# A helical minibinder against SinR

The starting design is a 92-residue helical minibinder, set against a largely helical surface of the HTH-type transcriptional regulator SinR from Lachnospiraceae.

Target sequence: MNYKQIGNKIREFRMEKNLTQEEFAEQIGISVSYVGQIERGQRKASIKTLESIGSRLKVPLPVLICELKEAEHISCIWNEKAEKLSLEDKKTMLIVFELILDMLNANRKEERF

Starting design: SAKDDRQFEGLNQKLIAYVDSPADARRVRAALEPFKKAFITLRDRIRAGSSRTAVFLATIDLIPDFFDLAHAMIAGVKGKRRRARARAGLPN

Co-folded model of the target and the binder:
Amino acid sequence: MNYKQIGNKIREFRMEKNLTQEEFAEQIGISVSYVGQIERGQRKASIKTLESIGSRLKVPLPVLICELKEAEHISCIWNEKAEKLSLEDKKTMLIVFELILDMLNANRKEERF
Amino acid sequence: SAKDDRQFEGLNQKLIAYVDSPADARRVRAALEPFKKAFITLRDRIRAGSSRTAVFLATIDLIPDFFDLAHAMIAGVKGKRRRARARAGLPN
């Protein structure tokens, strides 16, 4: 695992949630010093600790630990959910998706006069 | 906004046309609300020029809400089929 990259991701996601290191440490149940060490890549956090961090940040563990581009992360999250659907259920899911797309396209046409 | 509310109410009406019970329609509407919030959050972040990380986080939050909506629809469509088959005297 690339703990420098993992630490950088944790810092970025924490900051986007408007959490200080102190607030984040309290919510996870670890010391502020330990959070700082993790974010700088100076600590090899356990999988259990990384799972707690991901849960608090609402980020799947693979997003934290895998070196993937954003589009690849999105594809993996989508495929994990879609691959469990039967063919019949996938057809219904696609109807929902198409209705959402139709809503967006209708809005564009409404803006023309 | 009122425009967003009208747009998503239109979507709700199209979705619930696929189900035939008030309970299923309520479940679809309940699942639509978190999806609507997540969609609007993502759209607003894109329009505001938010950071790449903020847009990414909004994108991955949207996916579970979409699939929760899809599952509500799946359950409703299956319920409609089961009730139609029961009325026709067919096995489920």

The binder's third helix makes most of the interface, running from the target's F13 and E16, past I74 and W78, to M93 and D89. Its first helix lies along the target's stretch from I95 to E111, and the second reaches the target's I100 and L104. All structures and outcomes here come from computational prediction, and real binding may differ. Each design is made from the running best and compared with it.

## Along the target's last helix

The binder bearing Q7A is predicted to perform like the running best, which is still the starting design. Binder Q7 rests against the target's M103 and N107. Alanine keeps only M103, and the hydrogen bond from binder K3 to target N107 also disappears, so these polar contacts seem to be worth little here. The swap is not kept.

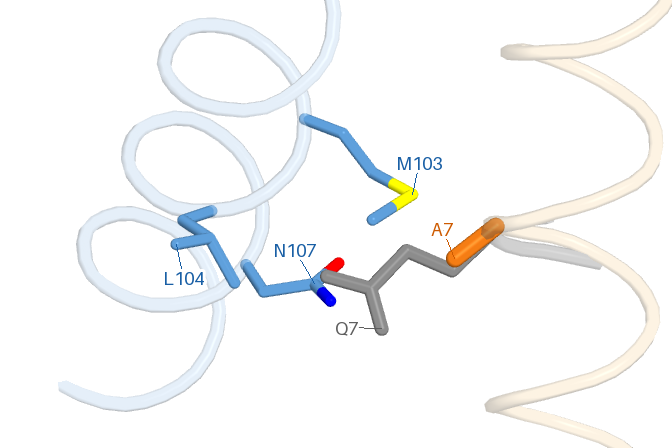
Q7A beside target M103, L104 and N107, with the old side chain in gray, the new one in orange and the target's residues in blue. Only one of the repeated predictions is pictured each time, with dashes for its possible hydrogen bonds; the text counts only contacts that most of the models share.

Introduced together, F8Y and M73P give a predicted affinity that is severely compromised. Binder F8 normally touches target M103 and binder M73 touches target V96, but this variant cannot be placed reliably on the target. Proline within a helix removes a backbone hydrogen bond, which makes it the natural suspect, although the tyrosine's added hydroxyl cannot be cleared.

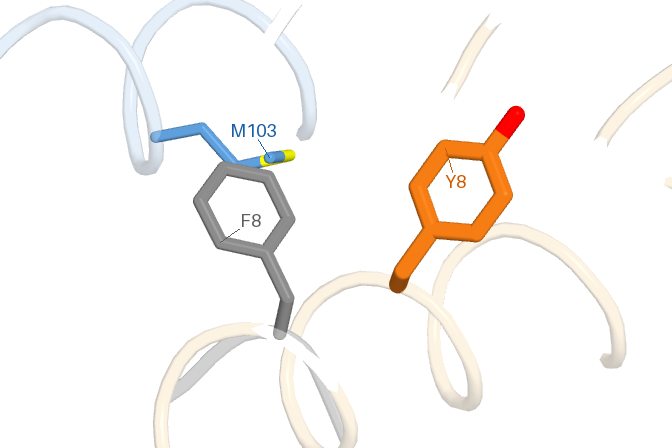
F8Y beside target M103.

## The groove between the target's W78 and V96

According to the prediction, F66R makes the binder much worse at holding the target. Binder F66 sits among the target's W78, M93, V96, F97 and I100, a thoroughly hydrophobic pocket. Arginine retains only W78 and F97, and farther away binder K3 loses its links to target N107 and E111. The likely trouble is a charge placed where nothing can compensate it, together with the loss of a ring that fills the space.

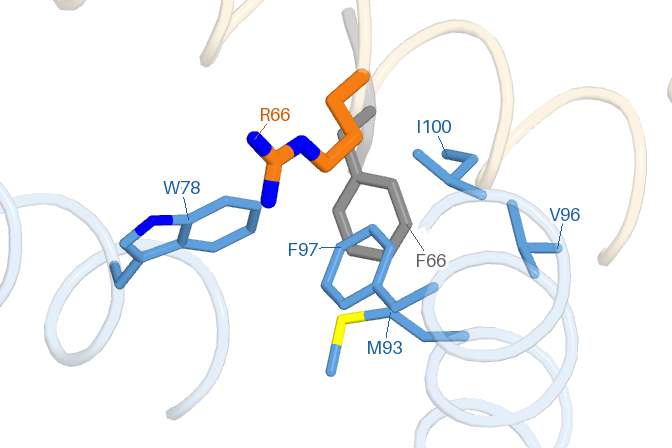
F66R among target W78, M93, V96, F97 and I100.

The binder bearing M73R and K78L falls far below the running best in the prediction. No dependable bound arrangement emerges, so we can reason only from the old contacts: binder M73 against target V96, and a salt bridge from binder K78 to target D89. The pair puts a charge beside a nonpolar residue and takes one from beside an acid. Either could be responsible.

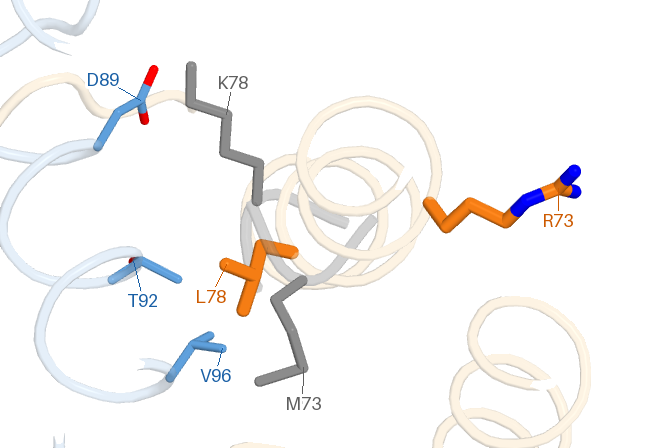
K78L and M73R, with the variant laid onto the earlier design's pose, near target D89, T92 and V96.

Introduced alone, I63W sharply lowers the expected affinity. Binder I63 lies against the target's I77 and W78, and tryptophan keeps both while also reaching target I74. Meanwhile binder F56 loses target I74, and binder F67 trades target A82 for M93. I would infer that the bulky indole displaces its neighbours, so a residue can touch more of the target and still spoil the fit.

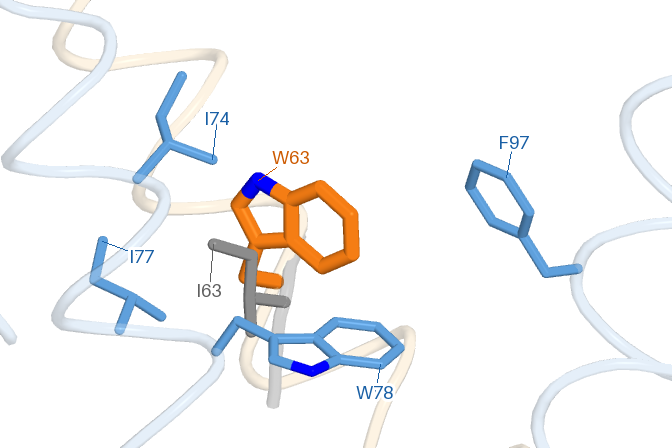
I63W beside target I74, I77, W78 and F97.

According to the prediction, R45K and A70V together make the binder better at holding the target. Binder R45 has no consistent partner, and the lysine only grazes target E16. Binder A70 touches target M93, whereas valine reaches both M93 and V96, and binder F67 now meets M93 too. A little more nonpolar volume in this groove is a plausible explanation, though the swaps are not tested separately. Both are carried forward in the new running best.

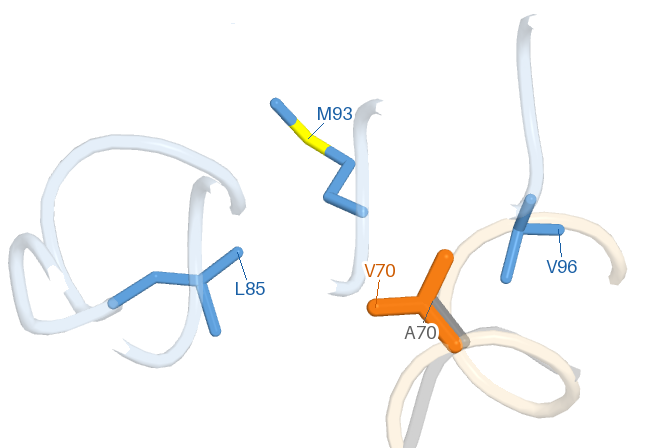
A70V beside target L85, M93 and V96.

The binder bearing F66H and V70H is predicted to underperform the running best. At binder position 66, histidine keeps the target's W78, F97 and I100 but lets go of M93. At position 70 it keeps target M93 and V96 and adds F97. Coverage is therefore similar, and the cost more probably lies in burying polar imidazole nitrogens among hydrophobic side chains. How it divides between the swaps is unknown.

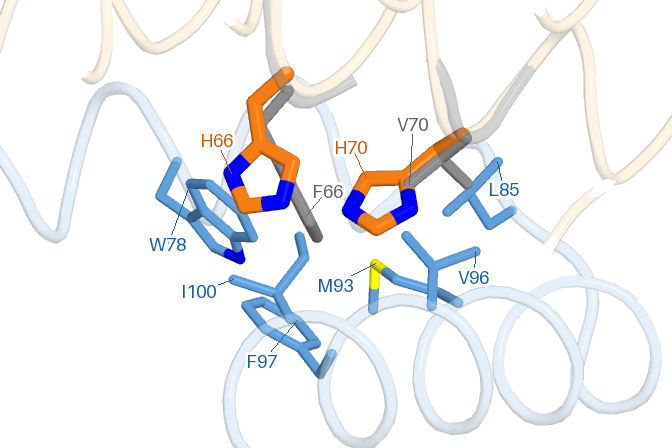
F66H and V70H among target W78, L85, M93, V96, F97 and I100.

With F67L in the binder, the computed affinity is badly compromised. Binder F67 spans the target's W78, K81, A82 and M93; leucine falls short of M93, and binder F66 loses target F97. A new salt bridge between binder D68 and target K81 does not make up the difference. Since leucine is also hydrophobic, the size and flat shape of the ring appear to matter.

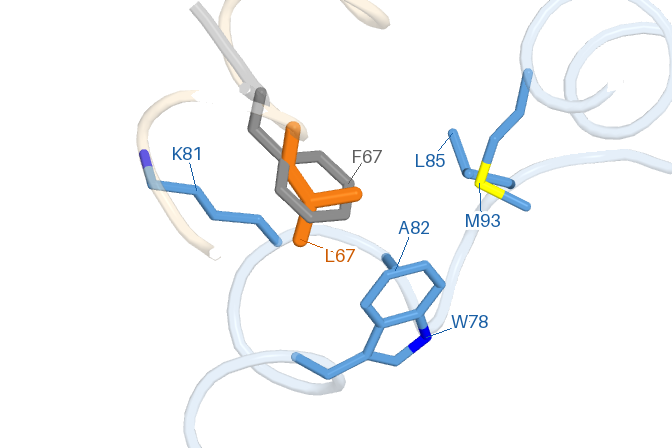
F67L beside target W78, K81, A82, L85 and M93.

## The polar edges and the hydrophobic centre

In the prediction, K3A with R52M makes the binder worse at holding the target. Binder K3 donates a hydrogen bond to target N107, while alanine finds no lasting partner. Binder R52 lies against target E70 and forms a salt bridge with it, whereas methionine only brushes it. Each swap removes a positive charge and a polar interaction at the rim, and this design cannot tell us which matters.

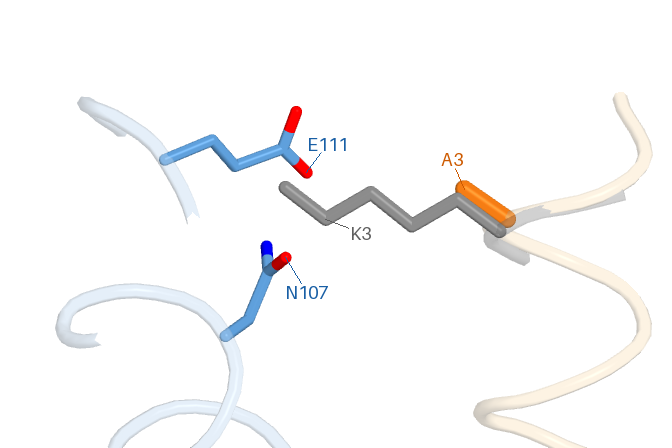
K3A near target N107 and E111.

The binder bearing L57I and F66I is expected to bind less well than the running best. At binder position 57, isoleucine meets the same target residues as leucine, F13 and E16. At position 66 it keeps the target's W78 and F97 but gives up M93 and I100. An underfilled pocket is the more visible explanation, though L57I may contribute. A new salt bridge from binder D61 to target K17 does not rescue the design.

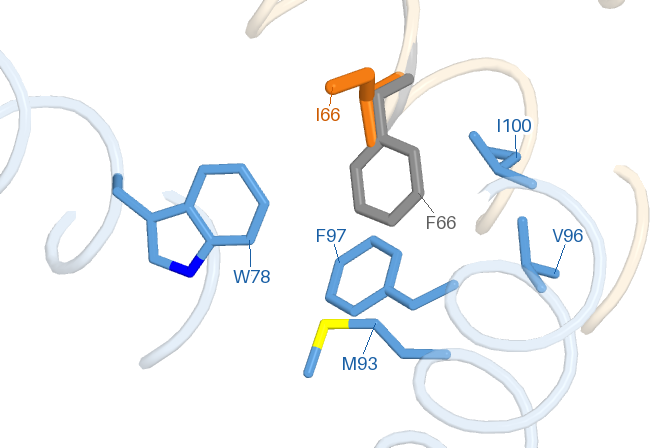
F66I among target W78, M93, V96, F97 and I100.

Introduced into the second helix, F35K greatly weakens the predicted affinity. Binder F35 rests on target I100, but lysine makes no stable contact and the whole binder shifts. Binder F39 comes off target L104, and binder K3 loses its hydrogen bond to target N107. The phenylalanine probably helps seat this helix on a nonpolar patch, and may support the binder's own core as well.

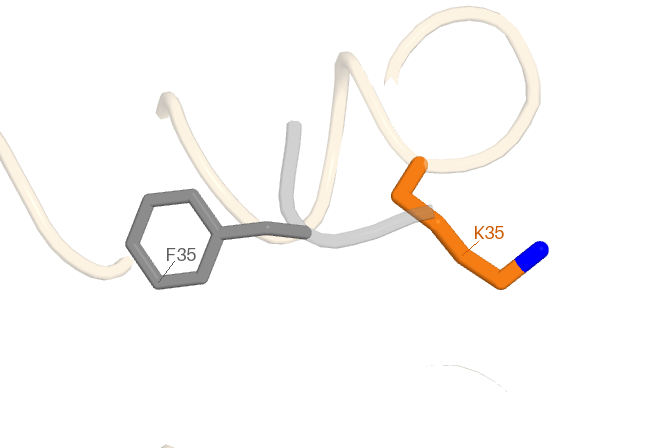
F35K, with the old binder laid onto the new pose and no target residue close enough to be drawn.

According to the prediction, L15W with V70Y leaves the binder far less able to hold the target. Binder L15 normally touches the target's V96 and L99, and binder V70 touches its M93 and V96. With both enlarged, no convincing placement is found. Crowding is a reasonable guess, since large rings now converge on target V96, but neither swap can be blamed alone.

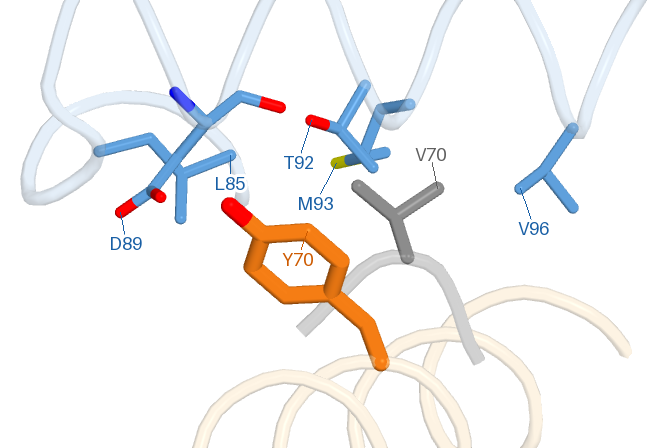
V70Y near target L85, D89, T92, M93 and V96.

## Along the binder's third helix

The binder bearing P64V is predicted to outperform the running best. Binder P64 lies against target K81, which valine scarcely reaches, so the local contact does not explain the gain. Elsewhere binder D61 forms a salt bridge with target K58, and binder I63 moves from target I77 to I74. Replacing proline restores a backbone amide hydrogen, and I suspect this lets the long helix settle more comfortably. The swap is kept, and this design becomes the running best.

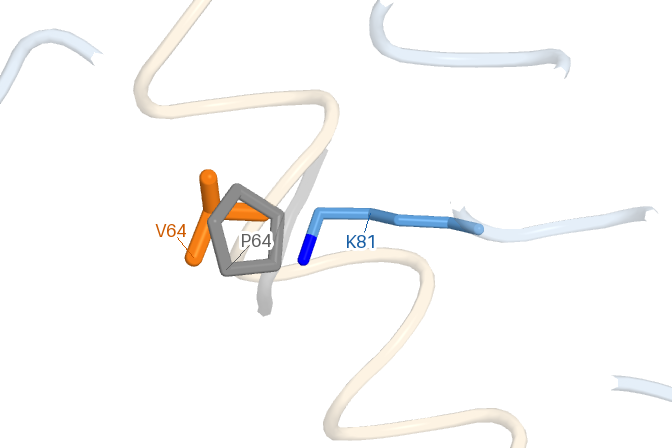
P64V beside target K81.

Introduced into this design, M73F gives a predicted affinity that is essentially conserved. Binder M73 touches target V96, and phenylalanine extends to the target's T92 and I95 as well. However, binder F66 loses target V96 and F97, so gains and losses may cancel. The position evidently has room for a nonpolar ring, but methionine stays.

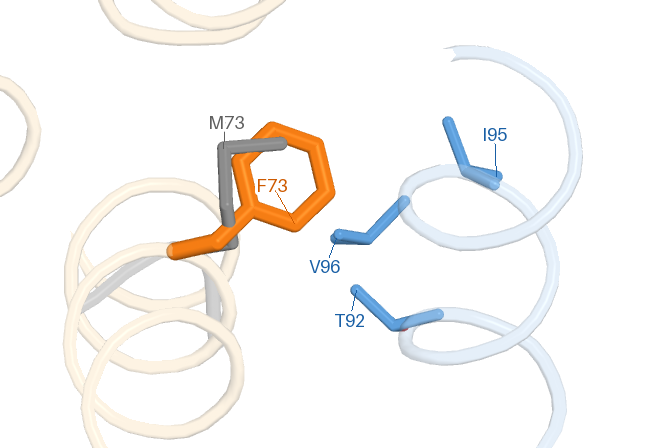
M73F beside target T92, I95 and V96.

According to the prediction, R52Q makes the binder no better or worse at holding the target. The salt bridge from binder R52 to target E70 gives way to a glancing contact, so the bridge looks dispensable. The earlier loss with K3A and R52M may thus reflect the missing lysine, methionine's nonpolar character or the combination. Arginine is retained.

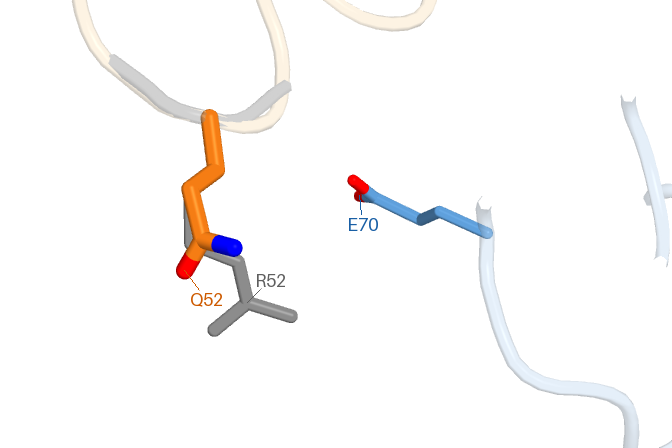
R52Q beside target E70.

The binder bearing L57F and L69I is modelled as far weaker than the running best. Both positions keep their partners: target F13 and E16 for binder 57, and target V96 for binder 69. But binder T53 loses its hydrogen bond to target E12 and its packing against target F13 and E16. The larger ring may prise the start of the helix away, although a contribution from the branched isoleucine cannot be excluded.

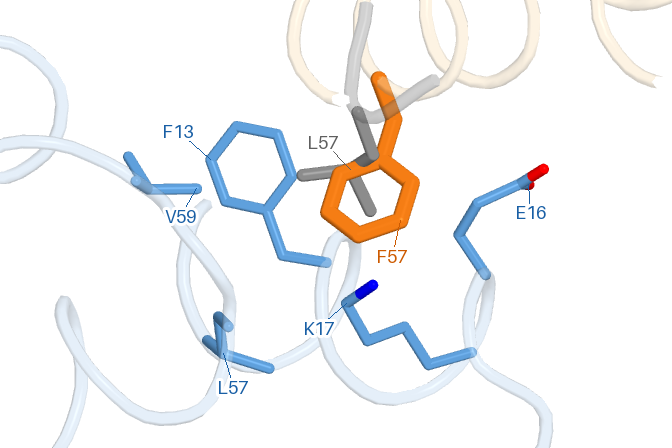
L57F near target F13, E16, K17, L57 and V59.

Placed in the binder, F66N causes a large drop in expected affinity. Asparagine holds none of the ring's contacts with the target's W78, M93, V96, F97 and I100. The binder moves, bringing its R43 and I46 against the target's last helix while its K3 loses target N107 and E111. Together with the arginine, histidine and isoleucine designs, this suggests that the pocket needs both bulk and nonpolar character.

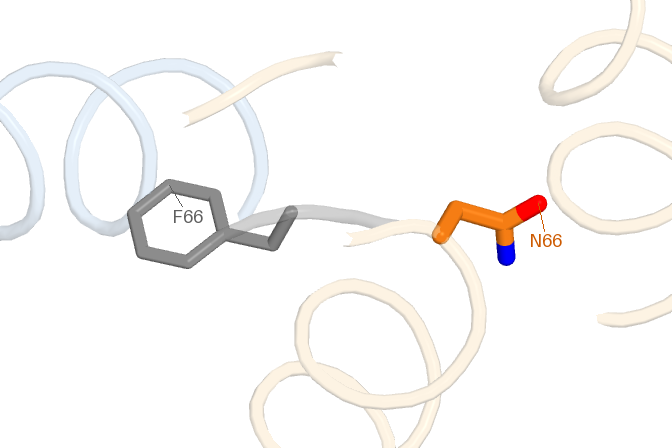
F66N, with the old binder laid onto the new pose and no target residue near enough to be drawn.

## The complex as a whole

The best design overall carries R45K, P64V and A70V. It is predicted to bind far better than the starting design, and its interface is modelled with confidence.

Final design: SAKDDRQFEGLNQKLIAYVDSPADARRVRAALEPFKKAFITLRDKIRAGSSRTAVFLATIDLIVDFFDLVHAMIAGVKGKRRRARARAGLPN

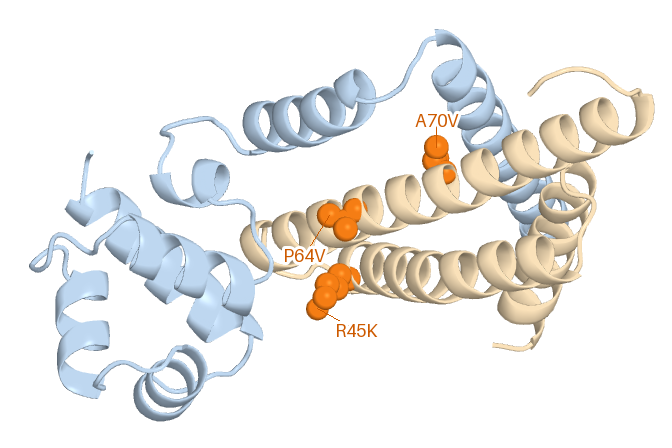
The final complex, with the target in pale blue, the binder in pale orange and the side chains that differ from the start as orange spheres.

The predictions favor a binder that fills the target's hydrophobic groove from W78 to I100 closely. Phenylalanine is preferred at binder positions 66 and 67, and at position 35 against target I100. Around these rings, moderate aliphatic side chains fare best: isoleucine at binder 63 and, on the evidence of paired swaps, valine at 70 and leucine at 15 and 57. Binder position 73 accepts methionine or phenylalanine, and valine is favored over proline at 64.

The rim is more forgiving in the predictions, with binder Q7 and R52 each replaceable, while K3 and K78 are prudent to keep because neither is changed alone. What to avoid is charged or polar side chains in the groove, smaller replacements for the central rings, large rings where an aliphatic residue already fits, and proline within the binder's third helix.